# Redesigning a minibinder against a phage protein

The target is a phage protein with the sequence: MDEVLELLKLKLGISTSKRDIILENTIESVKVELKEMQGIELDLDNESHTAFLIDYAEFRYKGGEDIPRHLKWRLNNFYIKAGVKK

The starting binder is: DDDEIRLVNLFGEEGVPVIYVLNGKPRLAIFLLKPDMSEEEKERFASRAAREILRENPEYVLEDLDTGRDEDGENFVVAIQLRRKTEEELLQ

A model of the two together, with the target as the first chain:
């Protein structure tokens, strides 16, 4: 079982495996969204990236539509770090 | 890449990096300003930058203008989000 899935379940307060397929689909959908819509490819060996994936997946799982400001600023910081590293 | 505009060229070689995202994604212009600018100076810069970007990109409108600090706290950040005009907006 994926560590990301286990951490997401913990954050949502879910202890059963009955929602595992939906949660896994949400995680994968967020990865695809970040890559294709935002141009961000996450490195899951990086704990900051993993934490962001979990927070974003929680947002989408709960039916989130408009990206909240705190997630927008985390996205902004991804772009800032990419530009500064040049 | 081909669609990126470096706003440094619009404001000379002042060293304010500009980043925005392409290809159907929201266009973002991100400015890193020195923390020693006054709040008034930062606000005037944000207004001017938004106006200049929209002048150079008339097919876009301002969707959001936000300010904050980068993760390290060393720079004041202006983030300008654009969206394409709708068909109705192009007709005015």
């Amino acid at each position: 079982m994926d560590e990301v899935l286990e951490l997401l379940k913990l954050k949502l307060g879910i202890s059963t495996s009955k929602r595992d397929i939906i949660l896994e689909n949400t995680i994968e959908s967020v990865k695809v969204e970040l890559k294709e819509m935002q141009g961000i490819e996450l490195d899951l060996d990086n704990e900051s990236h993993t934490a962001f994936l979990i927070d974003y997946a929680e947002f989408r799982y709960k039916g989130g539509e408009d990206i909240p400001r705190h997630l927008k600023w985390r996205l902004n910081n991804f772009y800032i770090k990419a530009g500064v590293k040049k | 890449d081909d669609d990126e505009i470096r706003l440094v060229n619009l404001f000379g070689e002042e060293g304010v990096p500009v980043i925005y995202v392409l290809n159907g994604k929201p266009r973002l212009a991100i400015f890193l300003l020195k923390p020693d600018m006054s709040e008034e100076e930062k606000e005037r810069f944000a207004s001017r930058a938004a106006r200049e970007i929209l002048r150079e990109n008339p097919e876009y409108v301002l969707e959001d203008l936000d300010t904050g600090r980068d993760e390290d706290g060393e720079n004041f950040v202006v983030a300008i989000q654009l969206r394409r005009k709708t068909e109705e907006e192009l007709l005015q």

All structures and binding effects described here are predictions, and none has been measured.

## 1. Leu10 and Pro17

The first variant changes binder leucine 10 to alanine and proline 17 to arginine. Neither original residue makes lasting contact with the target.

The variant is predicted to bind about as well, and the starting design remains the current lead. The pose shifts and binder Glu71 settles against target Asn77, but Arg17 only grazes target Val84 and Ala10 stays clear of the interface.

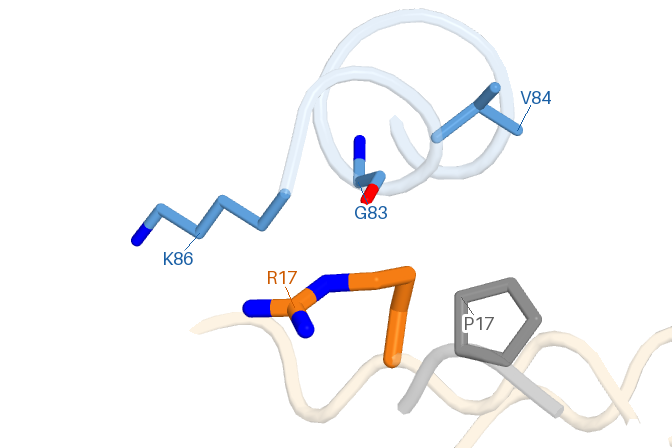
Proline 17 to arginine near target Gly83, Val84 and Lys86, with the old binder overlaid on the new pose (old side chain gray, new orange, target blue). Throughout, dashed lines are the polar contacts of just the one model drawn; the text follows the consensus of the predictions, so the two can differ.

## 2. Leu28 and Gly68

Binder leucine 28, which rests on target Tyr79, becomes valine. Glycine 68, which brushes target Trp73, becomes serine.

These edits probably impair binding and are dropped. No reliable pose emerges, so any explanation is tentative, but valine may be too short to reach the tyrosine ring.

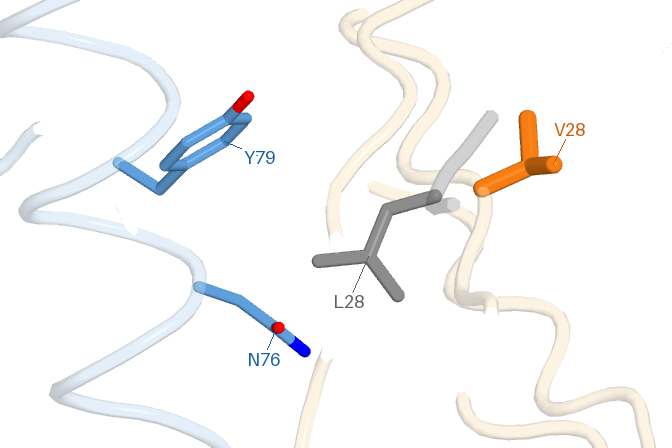
Leucine 28 to valine, with target Asn76 and Tyr79.

## 3. Pro26 and Asp66

The edits are proline 26 to alanine and aspartate 66 to glutamate. Binder Pro26 lightly touches target Met37 and Gln38. Asp66 forms a salt bridge with target Arg69 and both hydrogen-bonds to and lies against target Trp73.

As a result, predicted affinity falls, and the lead stands. The binder cannot be placed with confidence. Glutamate keeps the charge, but its extra methylene may carry the carboxylate out of position.

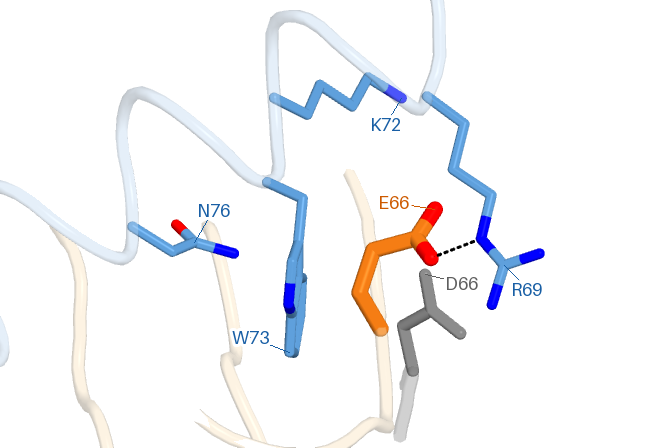
Aspartate 66 to glutamate, with target Arg69, Lys72, Trp73 and Asn76.

## 4. Leu32 and Asp70

Binder leucine 32, in contact with target Ile80, becomes isoleucine. Aspartate 70, at the fringe of target Asn77 and Ile80, becomes glutamine.

For this variant, the computed strength of binding shrinks, and neither edit is kept. The pose is uncertain; altered branching beside Ile80 or the lost charge could be responsible.

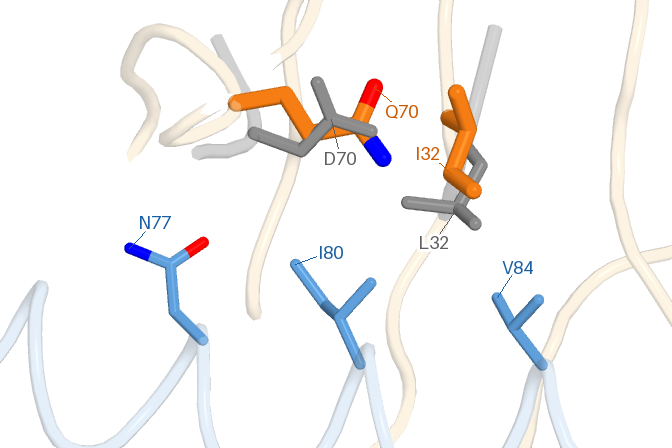
Leucine 32 to isoleucine and aspartate 70 to glutamine, with target Asn77, Ile80 and Val84.

## 5. Ile30 and Asp64

This variant changes isoleucine 30 to alanine and aspartate 64 to glutamine. Binder Ile30 sits against target Asn76, Tyr79 and Ile80, while Asp64 pairs with target Lys72.

Predicted binding suffers, and the lead is unchanged. No dependable pose is found, plausibly because the edits remove both central hydrophobic bulk and a salt bridge.

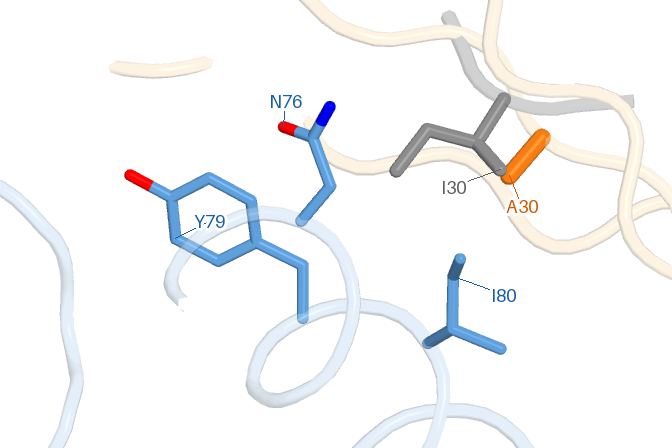
Isoleucine 30 to alanine, with target Asn76, Tyr79 and Ile80.

## 6. Arg6 and Lys25

Binder arginine 6, which has no persistent target contact, becomes isoleucine. Lysine 25, lying against target Met37, becomes glutamine.

The variant is predicted to bind worse and is set aside. Its placement is unresolved, though glutamine may offer the methionine less nonpolar surface than lysine's long stem does.

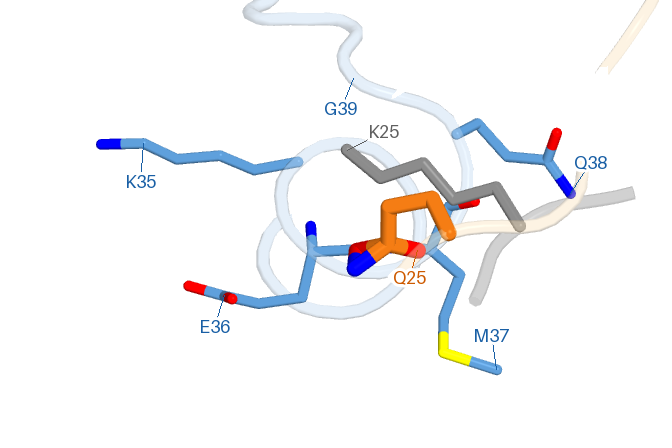
Lysine 25 to glutamine, with the target stretch from Lys35 to Gly39.

## 7. Asn23, Pro26 and Leu28

The edits are asparagine 23 to arginine, proline 26 to isoleucine and leucine 28 to methionine. Binder Asn23 has no stable contact, Pro26 skims target Met37 and Gln38, and Leu28 rests on target Tyr79.

Together they probably improve binding greatly, and this variant becomes the current lead. Arg23 lies against target Gly39 and hydrogen-bonds to its backbone. Ile26 bridges target Gln38 and Tyr79, and Met28 keeps the tyrosine contact. Binder Ile19 gains target Ile80 and Gly83, and Glu71 fits against target Asn77, although Ile30 leaves target Asn76.

Arginine's reach suits an exposed backbone, and isoleucine supplies nonpolar surface for an aromatic ring. The gain may come from tying two parts of the target together, but no single edit can be credited.

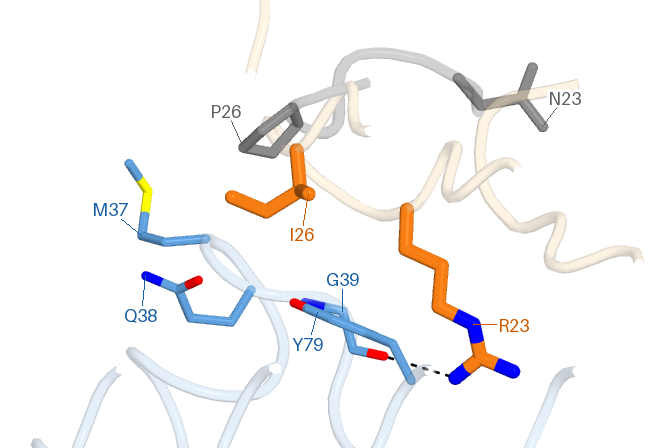
Asparagine 23 to arginine and proline 26 to isoleucine, with target Met37, Gln38, Gly39 and Tyr79 and the old binder overlaid on the new pose.

## 8. Val21 and Asp70

Binder valine 21, which contacts target Tyr79 in the current lead, becomes alanine. Aspartate 70, still marginal at target Asn77 and Ile80, becomes serine.

As a result, much predicted affinity is lost, and both edits are discarded. Ala21 no longer reaches the target, and Ser70 only grazes Asn77. Binder Arg23 loses its hydrogen bond, and Ile26 slips from target Gln38 to Met37. A gap beside Tyr79 may loosen this whole edge.

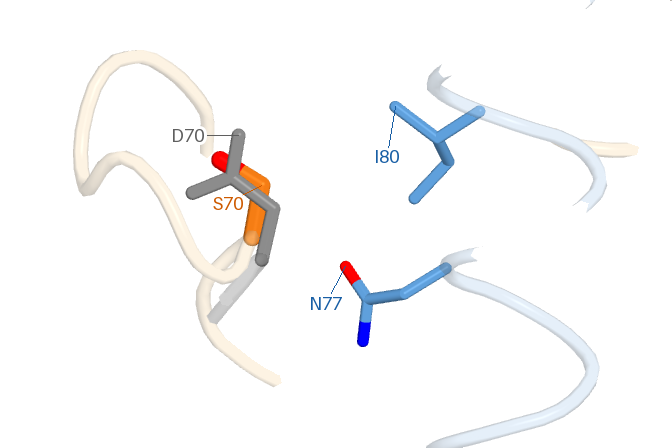
Aspartate 70 to serine, with target Asn77 and Ile80.

## 9. Asp70 and Ala79

Here binder aspartate 70 becomes glutamate and alanine 79 becomes valine. The aspartate just reaches target Asn77 and Ile80, and the alanine just reaches target Asn76.

The modelled strength of binding shrinks, so the lead stays. Glu70 now meets Ile80, Val79 meets target Trp73 and Asn76, and binder Asp72 pairs with target Lys81. However, binder Ile26 leaves target Tyr79, and Lys25 loses a backbone hydrogen bond to target Met37. Added bulk at one end may pry the other end away.

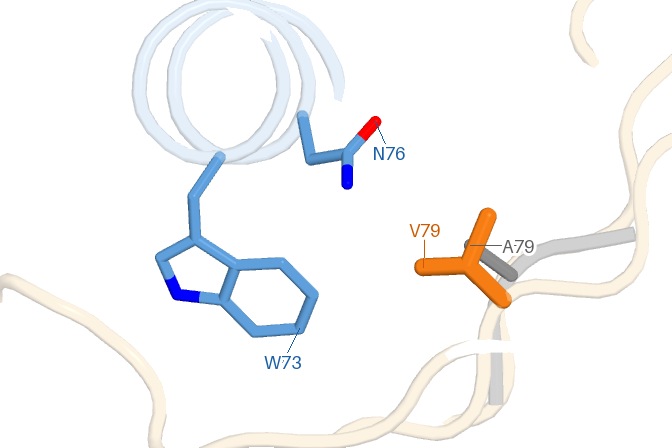
Alanine 79 to valine, with target Trp73 and Asn76.

## 10. Ile5 and Gly24

The edits are isoleucine 5 to methionine and glycine 24 to tryptophan. Binder Ile5 lies on target Gly83, and Gly24 passes close to target Glu36, Met37 and Gly39.

Predicted binding suffers badly, and the variant is rejected. Neither new residue holds a contact, and the flanking Arg23 and Lys25 lose their hydrogen bonds to the target backbone. The binder's loop may need glycine's small size and backbone freedom.

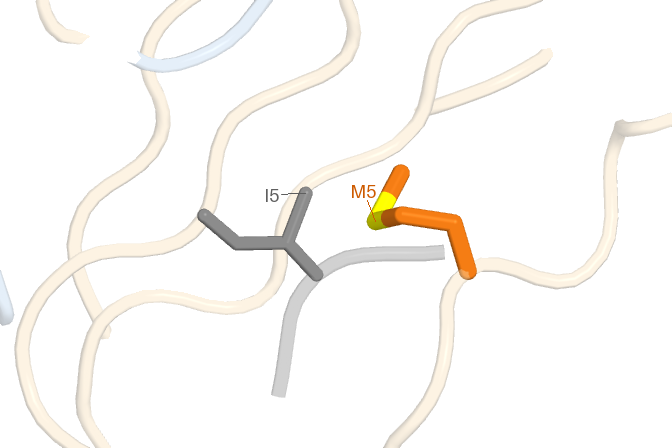
Isoleucine 5 to methionine, with the old binder overlaid on the new pose and no target residue near enough to draw.

## 11. Val21 and Glu71

Binder valine 21, against target Tyr79, becomes lysine, and glutamate 71 becomes asparagine. Glu71 nestles against target Asn77, makes a backbone hydrogen bond with it and forms a salt bridge with target Lys81.

The variant is predicted to bind far worse and goes no further. It has no credible pose. Lysine brings charge into a nonpolar contact, and neutral asparagine cannot form the salt bridge; either could be costly.

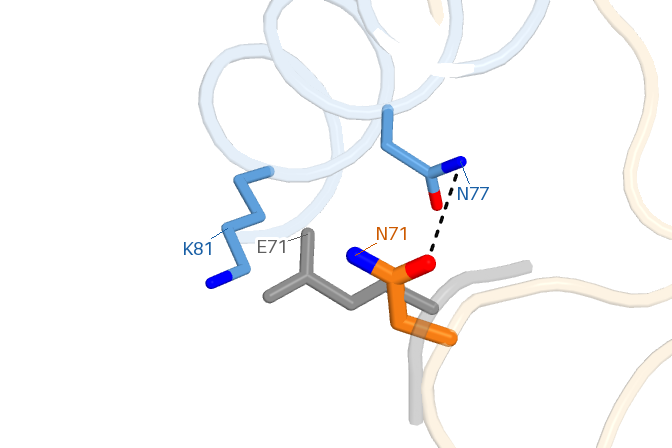
Glutamate 71 to asparagine, with target Asn77 and Lys81.

## 12. Leu7 and Glu71

Binder leucine 7, without a regular target contact, becomes isoleucine. Glutamate 71, the partner of target Asn77 and Lys81, becomes aspartate.

The pair probably impairs binding and is not adopted. Ile7 reaches target Gly83, and Asp71 keeps the glutamate's contacts while adding a hydrogen bond to Asn77. Yet binder Lys25 and Asp66 lose hydrogen bonds to target Met37 and Trp73. These distant losses may outweigh the local gains.

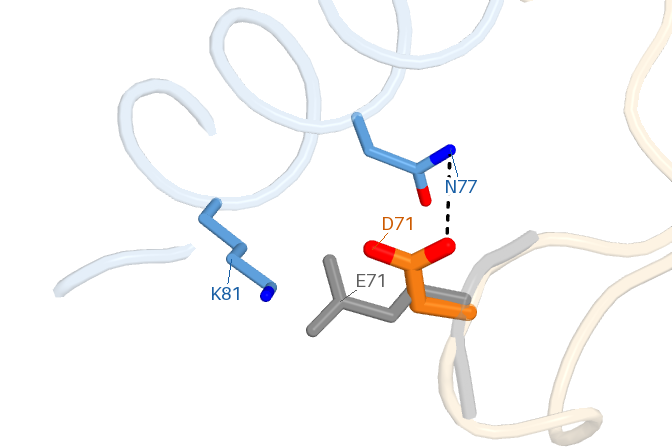
Glutamate 71 to aspartate, with target Asn77 and Lys81.

## 13. Ile26 and Thr67

This variant changes isoleucine 26 to serine and threonine 67 to methionine. Binder Ile26 spans target Gln38 and Tyr79, and Thr67 makes a backbone hydrogen bond with target Arg69.

As a result, computed affinity drops sharply, and the lead holds. Met67 preserves the backbone bond, but Ser26 only brushes target Met37 and Gln38, and binder Arg23 and Lys25 lose their hydrogen bonds. Like the alanine tried earlier, serine seems too small to support this edge.

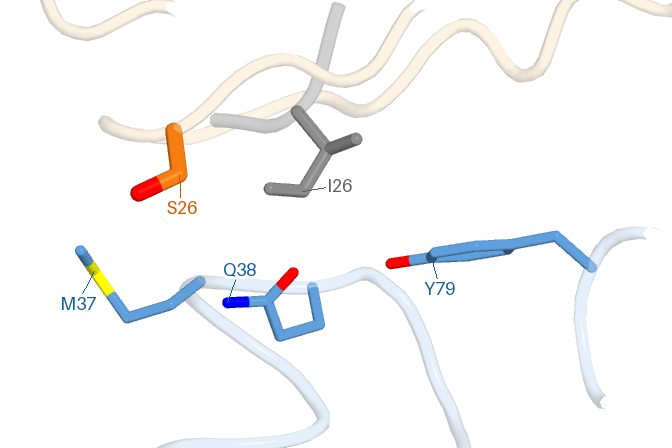
Isoleucine 26 to serine, with target Met37, Gln38 and Tyr79.

## 14. Leu7, Asp64 and Glu71

The edits are leucine 7 to isoleucine, aspartate 64 to tryptophan and glutamate 71 to arginine. Binder Leu7 has no settled contact, while Asp64 and Glu71 form salt bridges with target Lys72 and Lys81, respectively.

The predicted strength of binding shrinks greatly, and none is retained. No trustworthy pose results. Both acidic partners are gone, and Arg71 would be expected to repel Lys81.

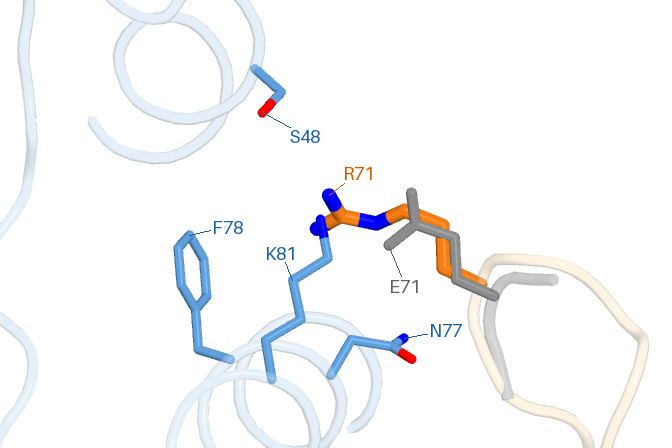
Glutamate 71 to arginine, with target Ser48, Asn77, Phe78 and Lys81.

## 15. Ile19 and Leu32

Binder isoleucine 19, covering target Ile80 and Gly83, becomes valine. Leucine 32, also against Ile80, becomes methionine.

Modelled binding suffers severely, leaving the lead in place. Met32 still meets Ile80, but Val19 only skims target Tyr79, and binder Ile26 loses that ring. Because glycine has no side chain, reaching Gly83 may require isoleucine's extra carbon.

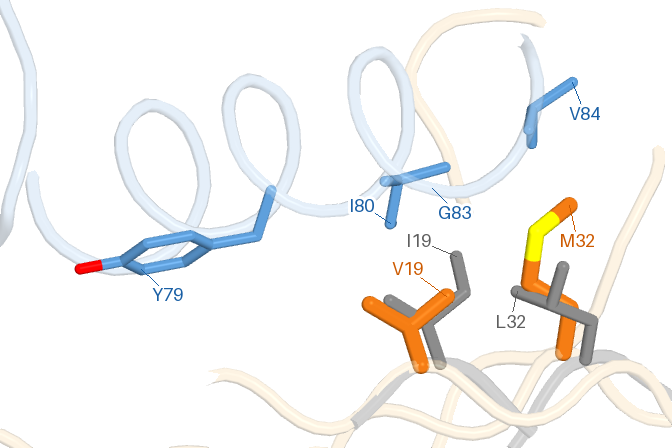
Isoleucine 19 to valine and leucine 32 to methionine, with target Tyr79, Ile80, Gly83 and Val84.

## 16. Gly68 and Arg69

Binder glycine 68 becomes lysine and binder arginine 69 becomes alanine. Both originals make only glancing contact with target Trp73.

The variant is predicted to bind much worse and is abandoned. Its pose is undetermined. As with the earlier serine, a side chain at position 68 may crowd the tryptophan, and lysine also adds positive charge near target Arg69 and Lys72.

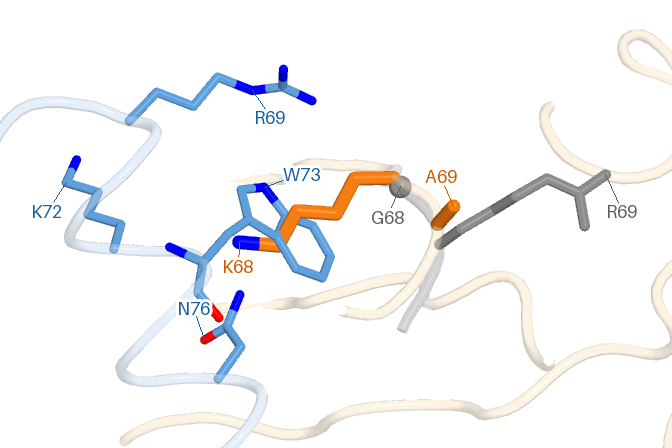
Glycine 68 to lysine and arginine 69 to alanine, overlaid on the lead's pose, with target Arg69, Lys72, Trp73 and Asn76.

## 17. Leu22 and Glu71

Binder leucine 22, with no sustained target contact, becomes asparagine. Glutamate 71, engaged with target Asn77 and Lys81, becomes aspartate.

These edits probably improve binding, and the variant becomes the current lead. Asp71 again keeps the salt bridge and adds a hydrogen bond to Asn77, while Asn22 stays off the target. Binder Asp66 trades its hydrogen bond to target Trp73 for closer contact with target Arg69, and binder Arg69 gains a backbone hydrogen bond with Trp73.

Variant 12 shows the same aspartate contacts with the opposite outcome, so the accompanying edit evidently matters. Here binder Lys25 keeps its bond to target Met37, which may explain part of the difference.

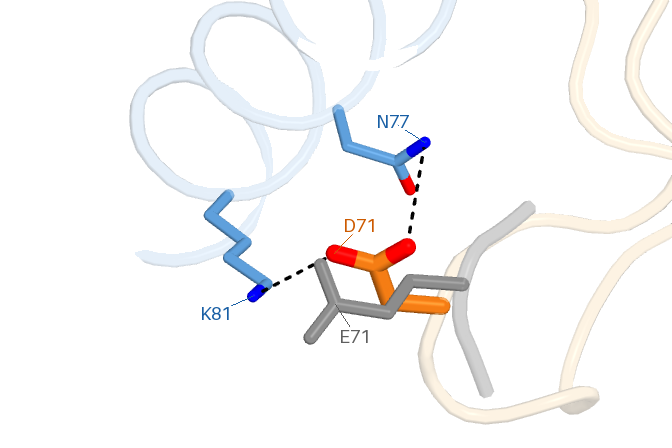
Glutamate 71 to aspartate, with target Asn77 and Lys81.

## 18. Pro17 and Tyr20

The edits are proline 17 to arginine and tyrosine 20 to leucine. Neither binder residue touches the target consistently.

As a result, predicted affinity rises, and this variant takes over as the current lead. Arg17 lies along target Val84 and hydrogen-bonds to the backbone of Gly83 and Val84. Leu20 makes no contact, and binder Met28 loses target Tyr79.

Arginine suits the end of a helix, where backbone carbonyls lack partners. It only grazes Val84 in variant 1, so its value may depend on the intervening edits or on Leu20.

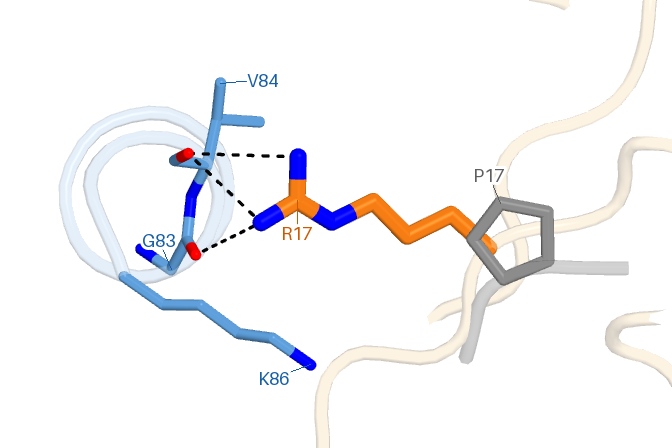
Proline 17 to arginine, with target Gly83, Val84 and Lys86.

## 19. Val21 and Arg69

Binder valine 21, against target Tyr79, becomes isoleucine. Binder arginine 69, whose backbone hydrogen-bonds to target Trp73, becomes leucine.

The expected strength of binding shrinks, and the lead is kept. Both contacts survive, and binder Asp71 merely loses its close fit against target Lys81, so the contacts do little to explain the decline.

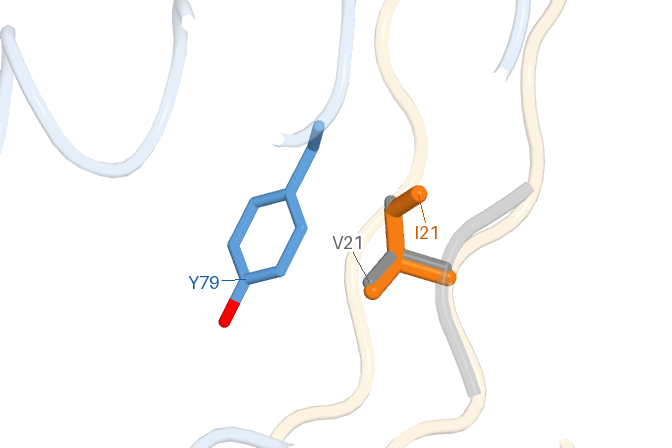
Valine 21 to isoleucine, with target Tyr79.

## What the target asks of a binder

The best design is variant 18, which carries the edits of variants 7, 17 and 18. It has a confidently modelled interface and is predicted to bind far better than the start.

Its sequence is: DDDEIRLVNLFGEEGVRVILVNRGKIRMAIFLLKPDMSEEEKERFASRAAREILRENPEYVLEDLDTGRDDDGENFVVAIQLRRKTEEELLQ

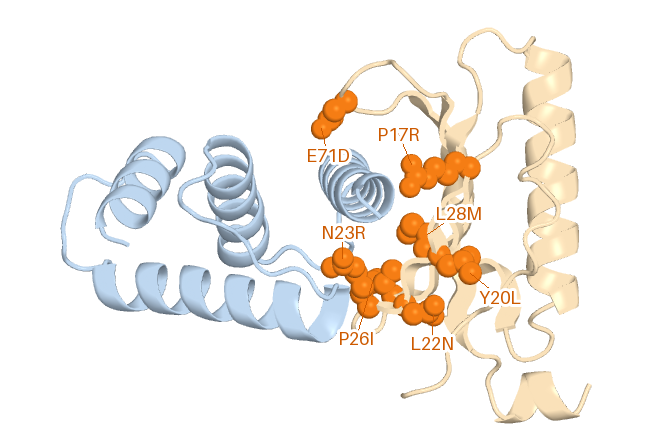
The final complex, with the target pale blue, the binder pale orange and the side chains that differ from the start as orange spheres.

The predictions favor a fitted hydrophobic face over target Trp73, Tyr79, Ile80 and Gly83, supplied by binder Ile19, Val21, Ile26, Ile30, Leu32 and Val77. Size appears to matter closely: variants with smaller residues at 19, 21, 26 or 30 all fare worse, as does the one with a larger isoleucine at 21.

Around this core, they favor long basic side chains. Binder Arg17 and Arg23 reach the target backbone at Gly83, Val84 and Gly39, while Lys25 lies against target Met37. Acids suit positions 66 and 71, facing target Arg69 and Lys81, and the backbone at binder positions 67, 69 and 71 adds hydrogen bonds along the target helix.

The predictions argue against replacing binder Gly24 or Gly68, putting charge at 21, removing the acid at 71, or adding bulk at 70 and 79 together. Because every variant combines edits, these preferences remain inferences, and new contacts appear most useful when the rest of the interface stays seated.